# Mutating a nanobody against a DUF3088 protein

The target is a DUF3088 domain-containing protein from Pseudomonadota, possibly just one domain of it.

Target sequence: MSRDLLLLLEPGFTDPNRPGERFICPDGAPIEGLLASDPALNARLDIHRLPFTRPRAAVVEALDAEHQGLPVLIFGDEQPAPADAQTLGDKRFVTDTRRILELLAQRHGFPKVH

Starting nanobody, numbered sequentially rather than by an antibody scheme: QVQLVESGGGLVQAGGSLRLSCAASGNLYDILRMGWYRQTPGSQRELVATISMYTELRAGNTNYVDSVKGRFTISGDNAKNTVYLQMSSLKPEDTAVYYCNLKDLDPKGDVVYDYWGQGTQVTVSS

The two are predicted to dock like this:
């Protein structure tokens, strides 16, 4: 059985095309805020933070080169994937931040989106 | 805006060779793949060859339609945003308009944008 996989862009990432600056991902920031609120949440699924630079090897391995966007929640087989998940071959995933927050609550007992 | 400029087409006798070039310019973010497609009147555009612009993904770096394997070679020059198609042992059935294609991945990495050149005619006489 495989666990759900949450891939995030590393907070404070650098971009070779914009040297000397550090960035946060606005789509990932709400998820990072939630994870920071309770350290126990980090153990409820597989979570990895990745650099900005393409190719994003972990994302390419999990999905493919055409789907490298972050954040992404990729569903394992411990629970059925939600019906609205995107499909790539045998892989099921979602990319929308609001939807990811809802699924973290539903599938992993995270606090609910108000 | 993105422009793809093809060159190198023309008339050639069967058994001959041609080298096509395609130079990309404009606001490109992350070139994923470039390639060549061809089309004859009344038919759908057919993939000829593609090359991944990510050198770290060596497996599957190039891909060819079966009918050109061993005769055509695709190569790239990342410094010039340019792709080449070396066409050898040309046959009359290779006659077509050849189109350059570029797939650019958007800043977030969720959307692939396709760009196409205007095409270059290749005519192989018997």
């Amino acid at each position: 059985m495989s666990r759900d996989l949450l891939l995030l862009l590393e907070p404070g990432f650098t971009d070779p095309n914009r040297p000397g600056e550090r960035f946060i991902c606005p789509d990932g920031a709400p998820i990072e805020g939630l994870l920071a609120s309770d350290p126990a949440l980090n153990a409820r699924l597989d979570i990895h933070r990745l650099p900005f630079t393409r190719p994003r090897a972990a994302v390419v391995e999990a999905l493919d080169a055409e789907h490298q966007g972050l954040p992404v929640l990729i569903f394992g087989d411990e629970q059925p994937a939600p019906a609205d998940a995107q499909t790539l071959g045998d892989k099921r995933f979602v990319t929308d931040t609001r939807r990811i927050l809802e699924l973290l609550a539903q599938r992993h007992g995270f606090p609910k989106v108000h | 805006q993105v422009q793809l400029v093809e060159s190198g087409g023309g008339l050639v006798q069967a058994g001959g060779s041609l080298r096509l070039s395609c130079a990309a310019s404009g606001n490109l973010y992350d070139i994923l793949r470039m390639g060549w497609y061809r089309q004859t009147p009344g038919s759908q555009r057919e993939l000829v060859a593609t090359i991944s612009m990510y050198t770290e993904l060596r497996a599957g770096n190039t891909n060819y339609v079966d009918s050109v394997k061993g005769r055509f070679t695709i190569s790239g020059d990342n410094a010039k945003n340019t792709v080449y198609l070396q066409m050898s042992s040309l046959k009359p059935e290779d006659t077509a308009v050849y189109y350059c294609n570029l797939k650019d991945l958007d800043p977030k990495g969720d959307v692939v944008y396709d760009y196409w050149g205007q095409g270059t005619q290749v005519t192989v006489s018997s």

All structures, and all verdicts on whether binding rises, falls or holds, are computed rather than measured.

## 1. D106K + K108R

In the binder's CDR3, the D106 backbone hydrogen-bonds to target R54, while K108 forms a salt bridge with target D27 and hydrogen-bonds to the target's L70 backbone. What does D106K + K108R do?

Result: Predicted affinity decreases sharply, and no reliable pose emerges. Lysine at 106 may bring unwelcome positive charge toward target R54. The starting design remains the incumbent.

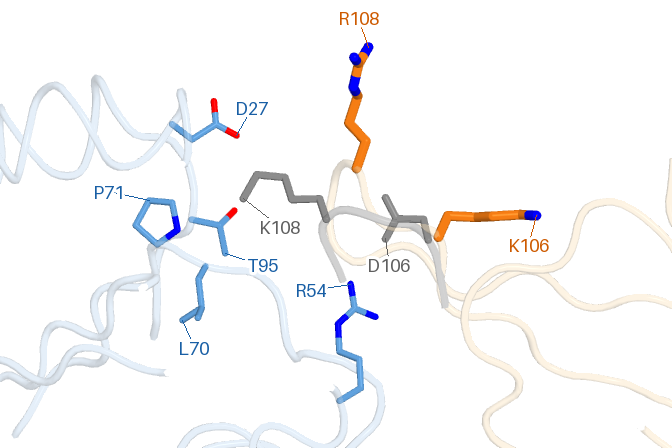
D106K + K108R laid onto the earlier pose near target D27, R54 and L70, with old side chains gray, new ones orange and target residues blue. Dashes in these pictures mark polar contacts in a single prediction; the discussion ignores those that don't recur across predictions.

## 2. D30E + L105I

Binder D30, in CDR1, forms a salt bridge with target R54, and L105, in CDR3, rests against target R54 and Q68. How does D30E + L105I fare?

Result: It scores far below the incumbent, with no dependable pose. Both mutations preserve chemical character, so shape may matter: glutamate is longer, and isoleucine branches nearer the backbone.

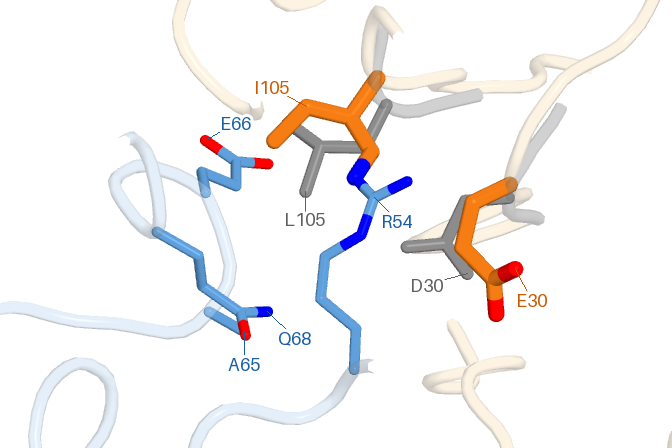
D30E + L105I near target R54, E66 and Q68.

## 3. D30F + K108R

Binder D30 and K108 pair with opposite charges on the target, R54 and D27 respectively. What follows from D30F + K108R?

Result: The design ranks better and becomes the incumbent. F30 lies against target R54, P55 and A65, while R108 keeps the D27 salt bridge and adds a backbone hydrogen bond to target R56. Binder residues 27–29 gain contacts with target D15 and N17, although binder Y54 and E56 lose their hold on target P55, and Y54 its bond to target Q68. Broader CDR1 packing may outweigh the lost salt bridge, but neither mutation is isolated.

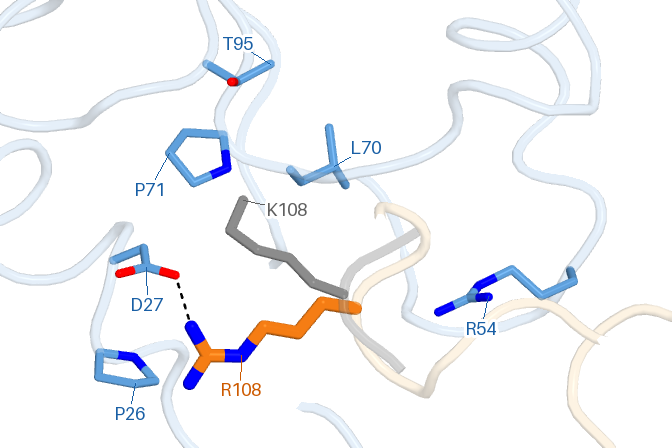
K108R near target P26, D27 and L70.

## 4. Y54V + G109M

Binder Y54, in CDR2, now touches target A65, and G109, in CDR3, bonds backbone to backbone with target Q68 and G69. Does Y54V + G109M help or hurt?

Result: It is expected to hurt badly, and the pose becomes uncertain. Methionine's long side chain may not fit where the backbones meet. The incumbent stays.

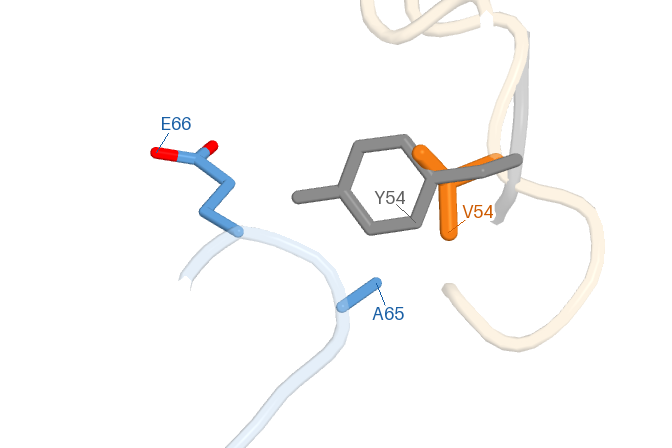
Y54V laid onto the earlier pose beside target A65 and E66.

## 5. Y29N + F30Y

Binder Y29 hydrogen-bonds to target D15 and nestles against D15, N17 and F52, while F30 covers target R54, P55 and A65. What about Y29N + F30Y?

Result: The pair ranks far worse, without a trustworthy pose. Asparagine probably cannot replace the broad ring at 29, and the added hydroxyl at 30 may be hard to accommodate.

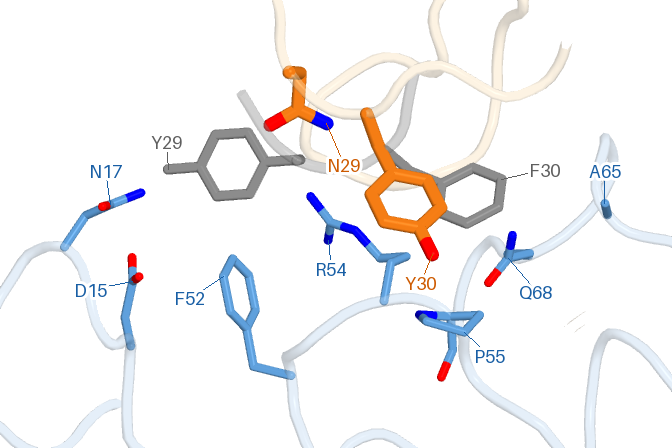
Y29N + F30Y near target D15, N17, F52, R54 and P55.

## 6. R33Y + D110S

Binder R33, in CDR1, makes a salt bridge with target E66, and D110, in CDR3, only grazes target G69. How does R33Y + D110S compare?

Result: It scores below the incumbent. Y33 hydrogen-bonds to target E66, and S110 still just brushes G69. A salt bridge is gone, but the contacts do not establish that as the cause.

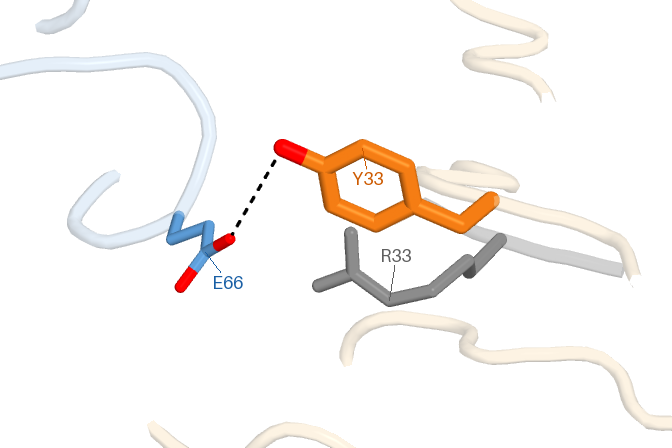
R33Y beside target E66.

## 7. Y29F + L105M

Binder Y29 hydrogen-bonds to target D15, and L105 leans on target Q68. What happens with Y29F + L105M?

Result: The mutations are predicted to diminish binding greatly, leaving no credible pose. Phenylalanine lacks the hydroxyl that probably bonds to target D15, and flexible methionine may fit less snugly than leucine.

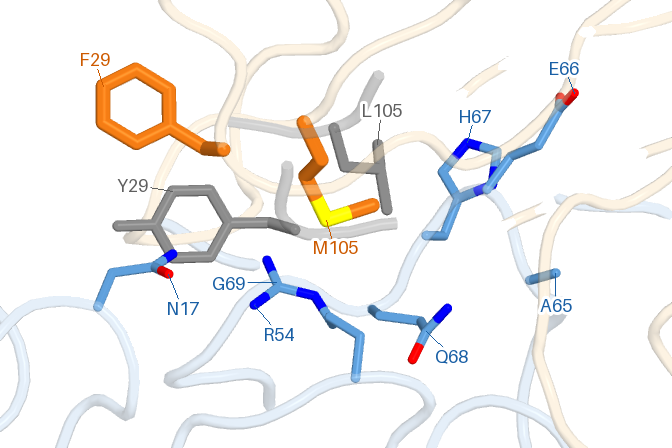
Y29F + L105M near target N17, R54 and Q68.

## 8. R33N + D106G

Binder R33 pairs with target E66, whereas D106 holds target R54 through its backbone. Where does R33N + D106G rank?

Result: It scores above the incumbent and replaces it. N33 has no lasting target contact, so that salt bridge appears dispensable. G106 keeps the bond to target R54, binder D110 settles against target G69, and binder R108 loses its bond to target R56. Glycine may let CDR3 bend more comfortably, though the two mutations cannot be separated.

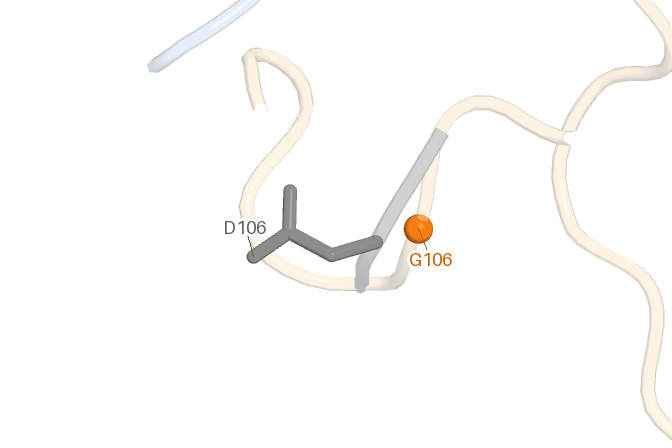
D106G, with no target residue close enough to be drawn.

## 9. L28D + G106R

Binder L28, in CDR1, and G106 make backbone hydrogen bonds to target N17 and R54 respectively. What is the effect of L28D + G106R?

Result: Predicted affinity decreases steeply, and no pose is well supported. As in design 1, a long, positive side chain at 106 may distort the loop or repel target R54, although L28D could also be responsible.

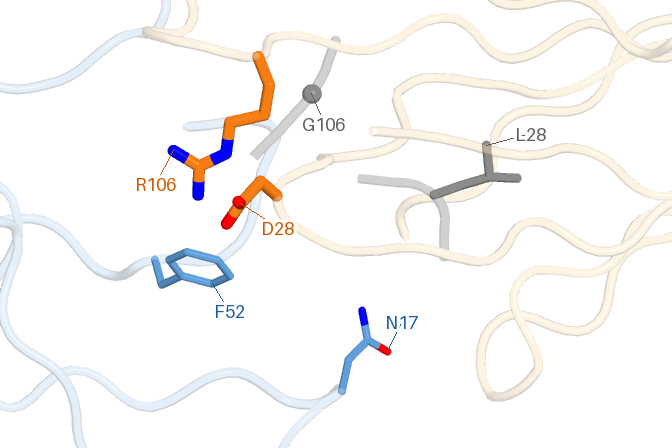
L28D + G106R near target N17 and F52.

## 10. L28F + L105S

The backbone of binder L28 bonds to target N17, and L105 sits against target E66 and Q68. How does L28F + L105S perform?

Result: It falls far below the incumbent in score. F28 hardly reaches target N17, and S105 trades its packing for a hydrogen bond to target R54. Binder G109 loses its bond to target Q68, and binder D110 approaches the likewise negative target D27. These changes probably outweigh the few contacts gained.

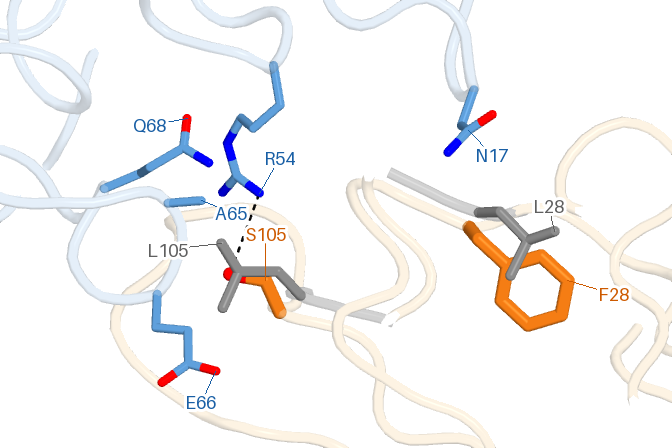
L28F + L105S near target N17, R54, E66 and Q68.

## 11. D104E + R108K

Binder D104, in CDR3, has no persistent target contact, while R108 engages target D27 and the L70 backbone. What does D104E + R108K change?

Result: The design ranks worse. E104 makes no stable contact either, and K108 keeps the salt bridge but loses the bond to target L70. Arginine's broader head may serve both partners better in this pose.

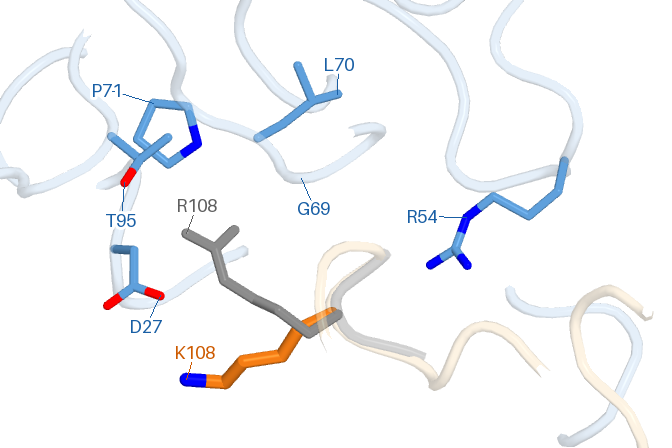
R108K near target D27, G69 and L70.

## 12. L28A + L105V

Binder L28 bonds to target N17 through its backbone, and L105 contacts target E66 and Q68. Is L28A + L105V expected to help or hurt?

Result: It is expected to hurt severely, and the nanobody cannot be placed reliably. Shortening both leucines may remove support for CDR1 and leave a gap at 105.

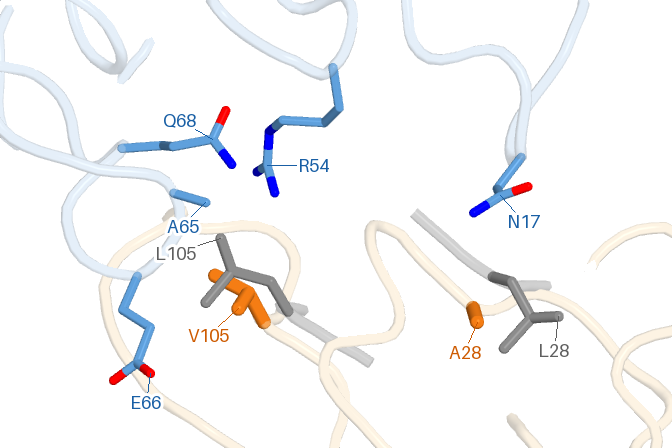
L28A + L105V near target N17, E66 and Q68.

## 13. F30D + L105N

Binder F30 lies on target R54 and P55, and L105 on target E66 and Q68. What comes of F30D + L105N, which includes the original residue at 30?

Result: The design scores far below the incumbent and has no convincing pose. Two hydrophobic side chains become small and polar, probably sacrificing packing on both sides of target R54.

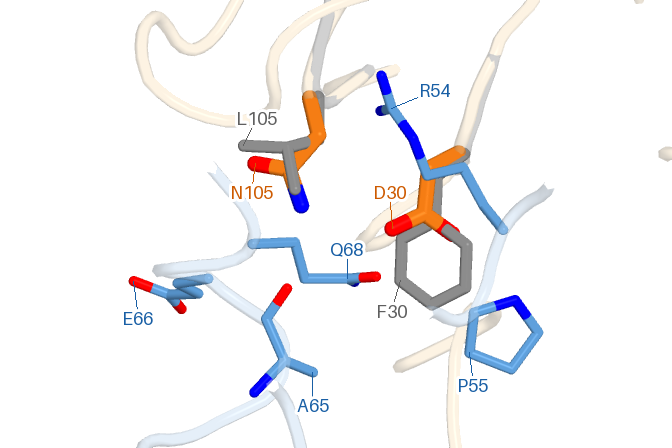
F30D + L105N laid onto the earlier pose near target R54, P55, E66 and Q68.

## 14. L32F + R108E

Binder L32, in CDR1, touches target E66, and R108 binds target D27 and the L70 backbone. How is L32F + R108E judged?

Result: Predicted affinity decreases drastically, with no settled pose. Glutamate at 108 would likely repel target D27, and the larger ring at 32 may add crowding.

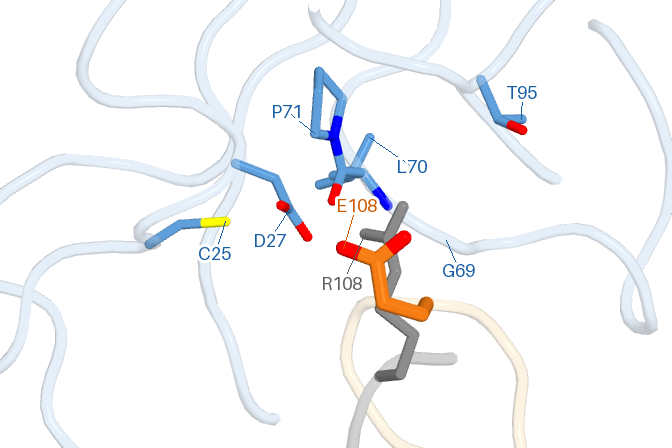
R108E near target C25, D27 and L70.

## 15. N27L + R108A

Binder N27, in CDR1, rests on target N17, while R108 reaches target D27 and L70. What does N27L + R108A bring?

Result: It ranks far worse, and its pose is unresolved. Alanine cannot form a salt bridge, suggesting that 108 needs a long, positive side chain, though N27L may contribute.

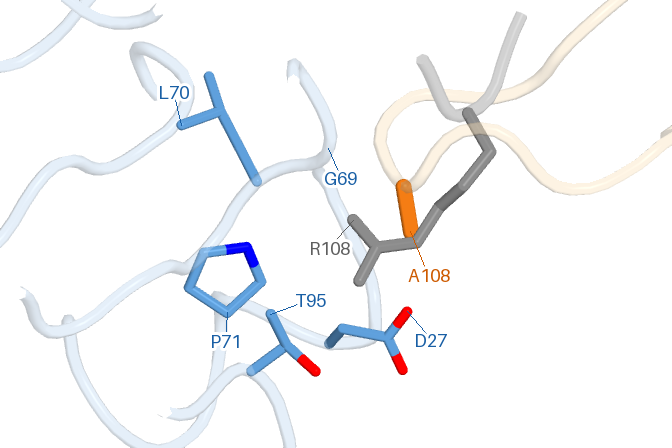
R108A near target D27, G69 and L70.

## 16. Y54S + G109T

Binder Y54 contacts target A65, and G109 pairs with the backbone of target Q68 and G69. How does Y54S + G109T turn out?

Result: The pair is predicted to boost binding and becomes the incumbent. S54 makes no consistent contact, and the T109 backbone now bonds to target R54. Binder F30 and L57 gain packing on target A65, L105 shifts from target E66 to R54, and binder P107 loses its bond to target R54. Removing the tyrosine may free room around target A65, and compact threonine may fit where methionine perhaps did not, but the credit cannot be divided.

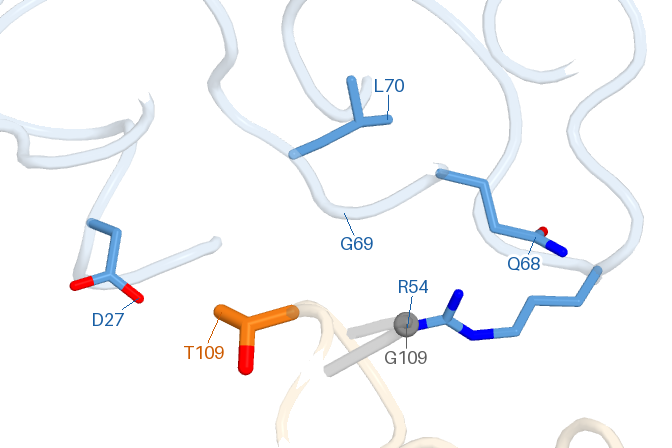
G109T near target R54, Q68 and G69.

## 17. L57F + T109P

Binder L57, in CDR2, lies against target A65 and E66, and the T109 backbone bonds to target R54. What is the verdict on L57F + T109P?

Result: It scores far below the incumbent. F57 touches target D64 and A65, and P109 meets target G69 without the R54 bond. Binder P107 loses target F52 and R56, and R108 loses target L9, suggesting that rigid proline reshapes CDR3.

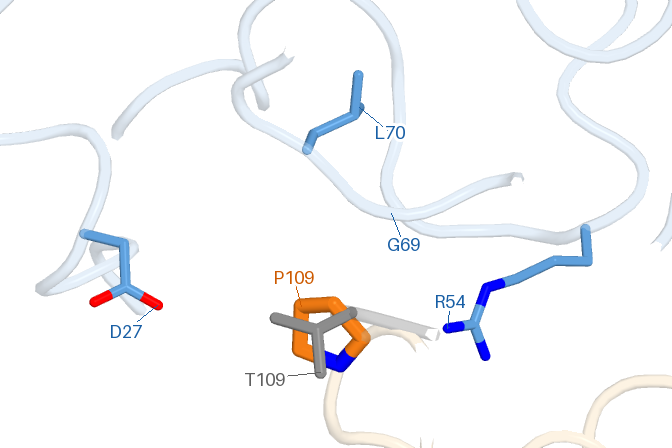
T109P near target R54, G69 and L70.

## What the target wants

Design 16 is the best overall, carrying D30F + R33N + Y54S + D106G + K108R + G109T. It ranks far better than the start, with a moderately confident predicted interface.

Final sequence: QVQLVESGGGLVQAGGSLRLSCAASGNLYFILNMGWYRQTPGSQRELVATISMSTELRAGNTNYVDSVKGRFTISGDNAKNTVYLQMSSLKPEDTAVYYCNLKDLGPRTDVVYDYWGQGTQVTVSS

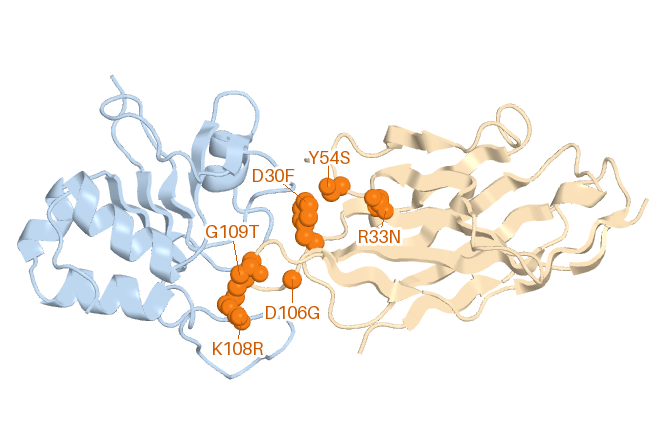
The final complex, with the target pale blue, the binder pale orange and side chains that differ from the start as orange spheres.

The predictions favor a binder that surrounds target R54 with packing and backbone hydrogen bonds. In CDR1, they favor tyrosine at 29 for target D15, N17 and F52, and phenylalanine at 30 for target R54, P55 and A65, with N27 and L28 meeting target N17. In CDR2, a small residue at 54 accompanies E56 and L57 packing around target A65.

In CDR3, the predictions favor leucine at 105 against target R54 and Q68, glycine at 106, proline at 107 against target F52, and threonine at 109. Arginine is preferred at 108, where it ends up against target L9, F13, C25 and P26 rather than paired with D27. Binder D110 supplies a salt bridge to target R54.

The predictions argue against replacing L28, Y29 or L105, placing positive charge at 106, making 108 acidic or tiny, and putting methionine or proline at 109. Because mutations come in pairs, each single-position preference remains an inference.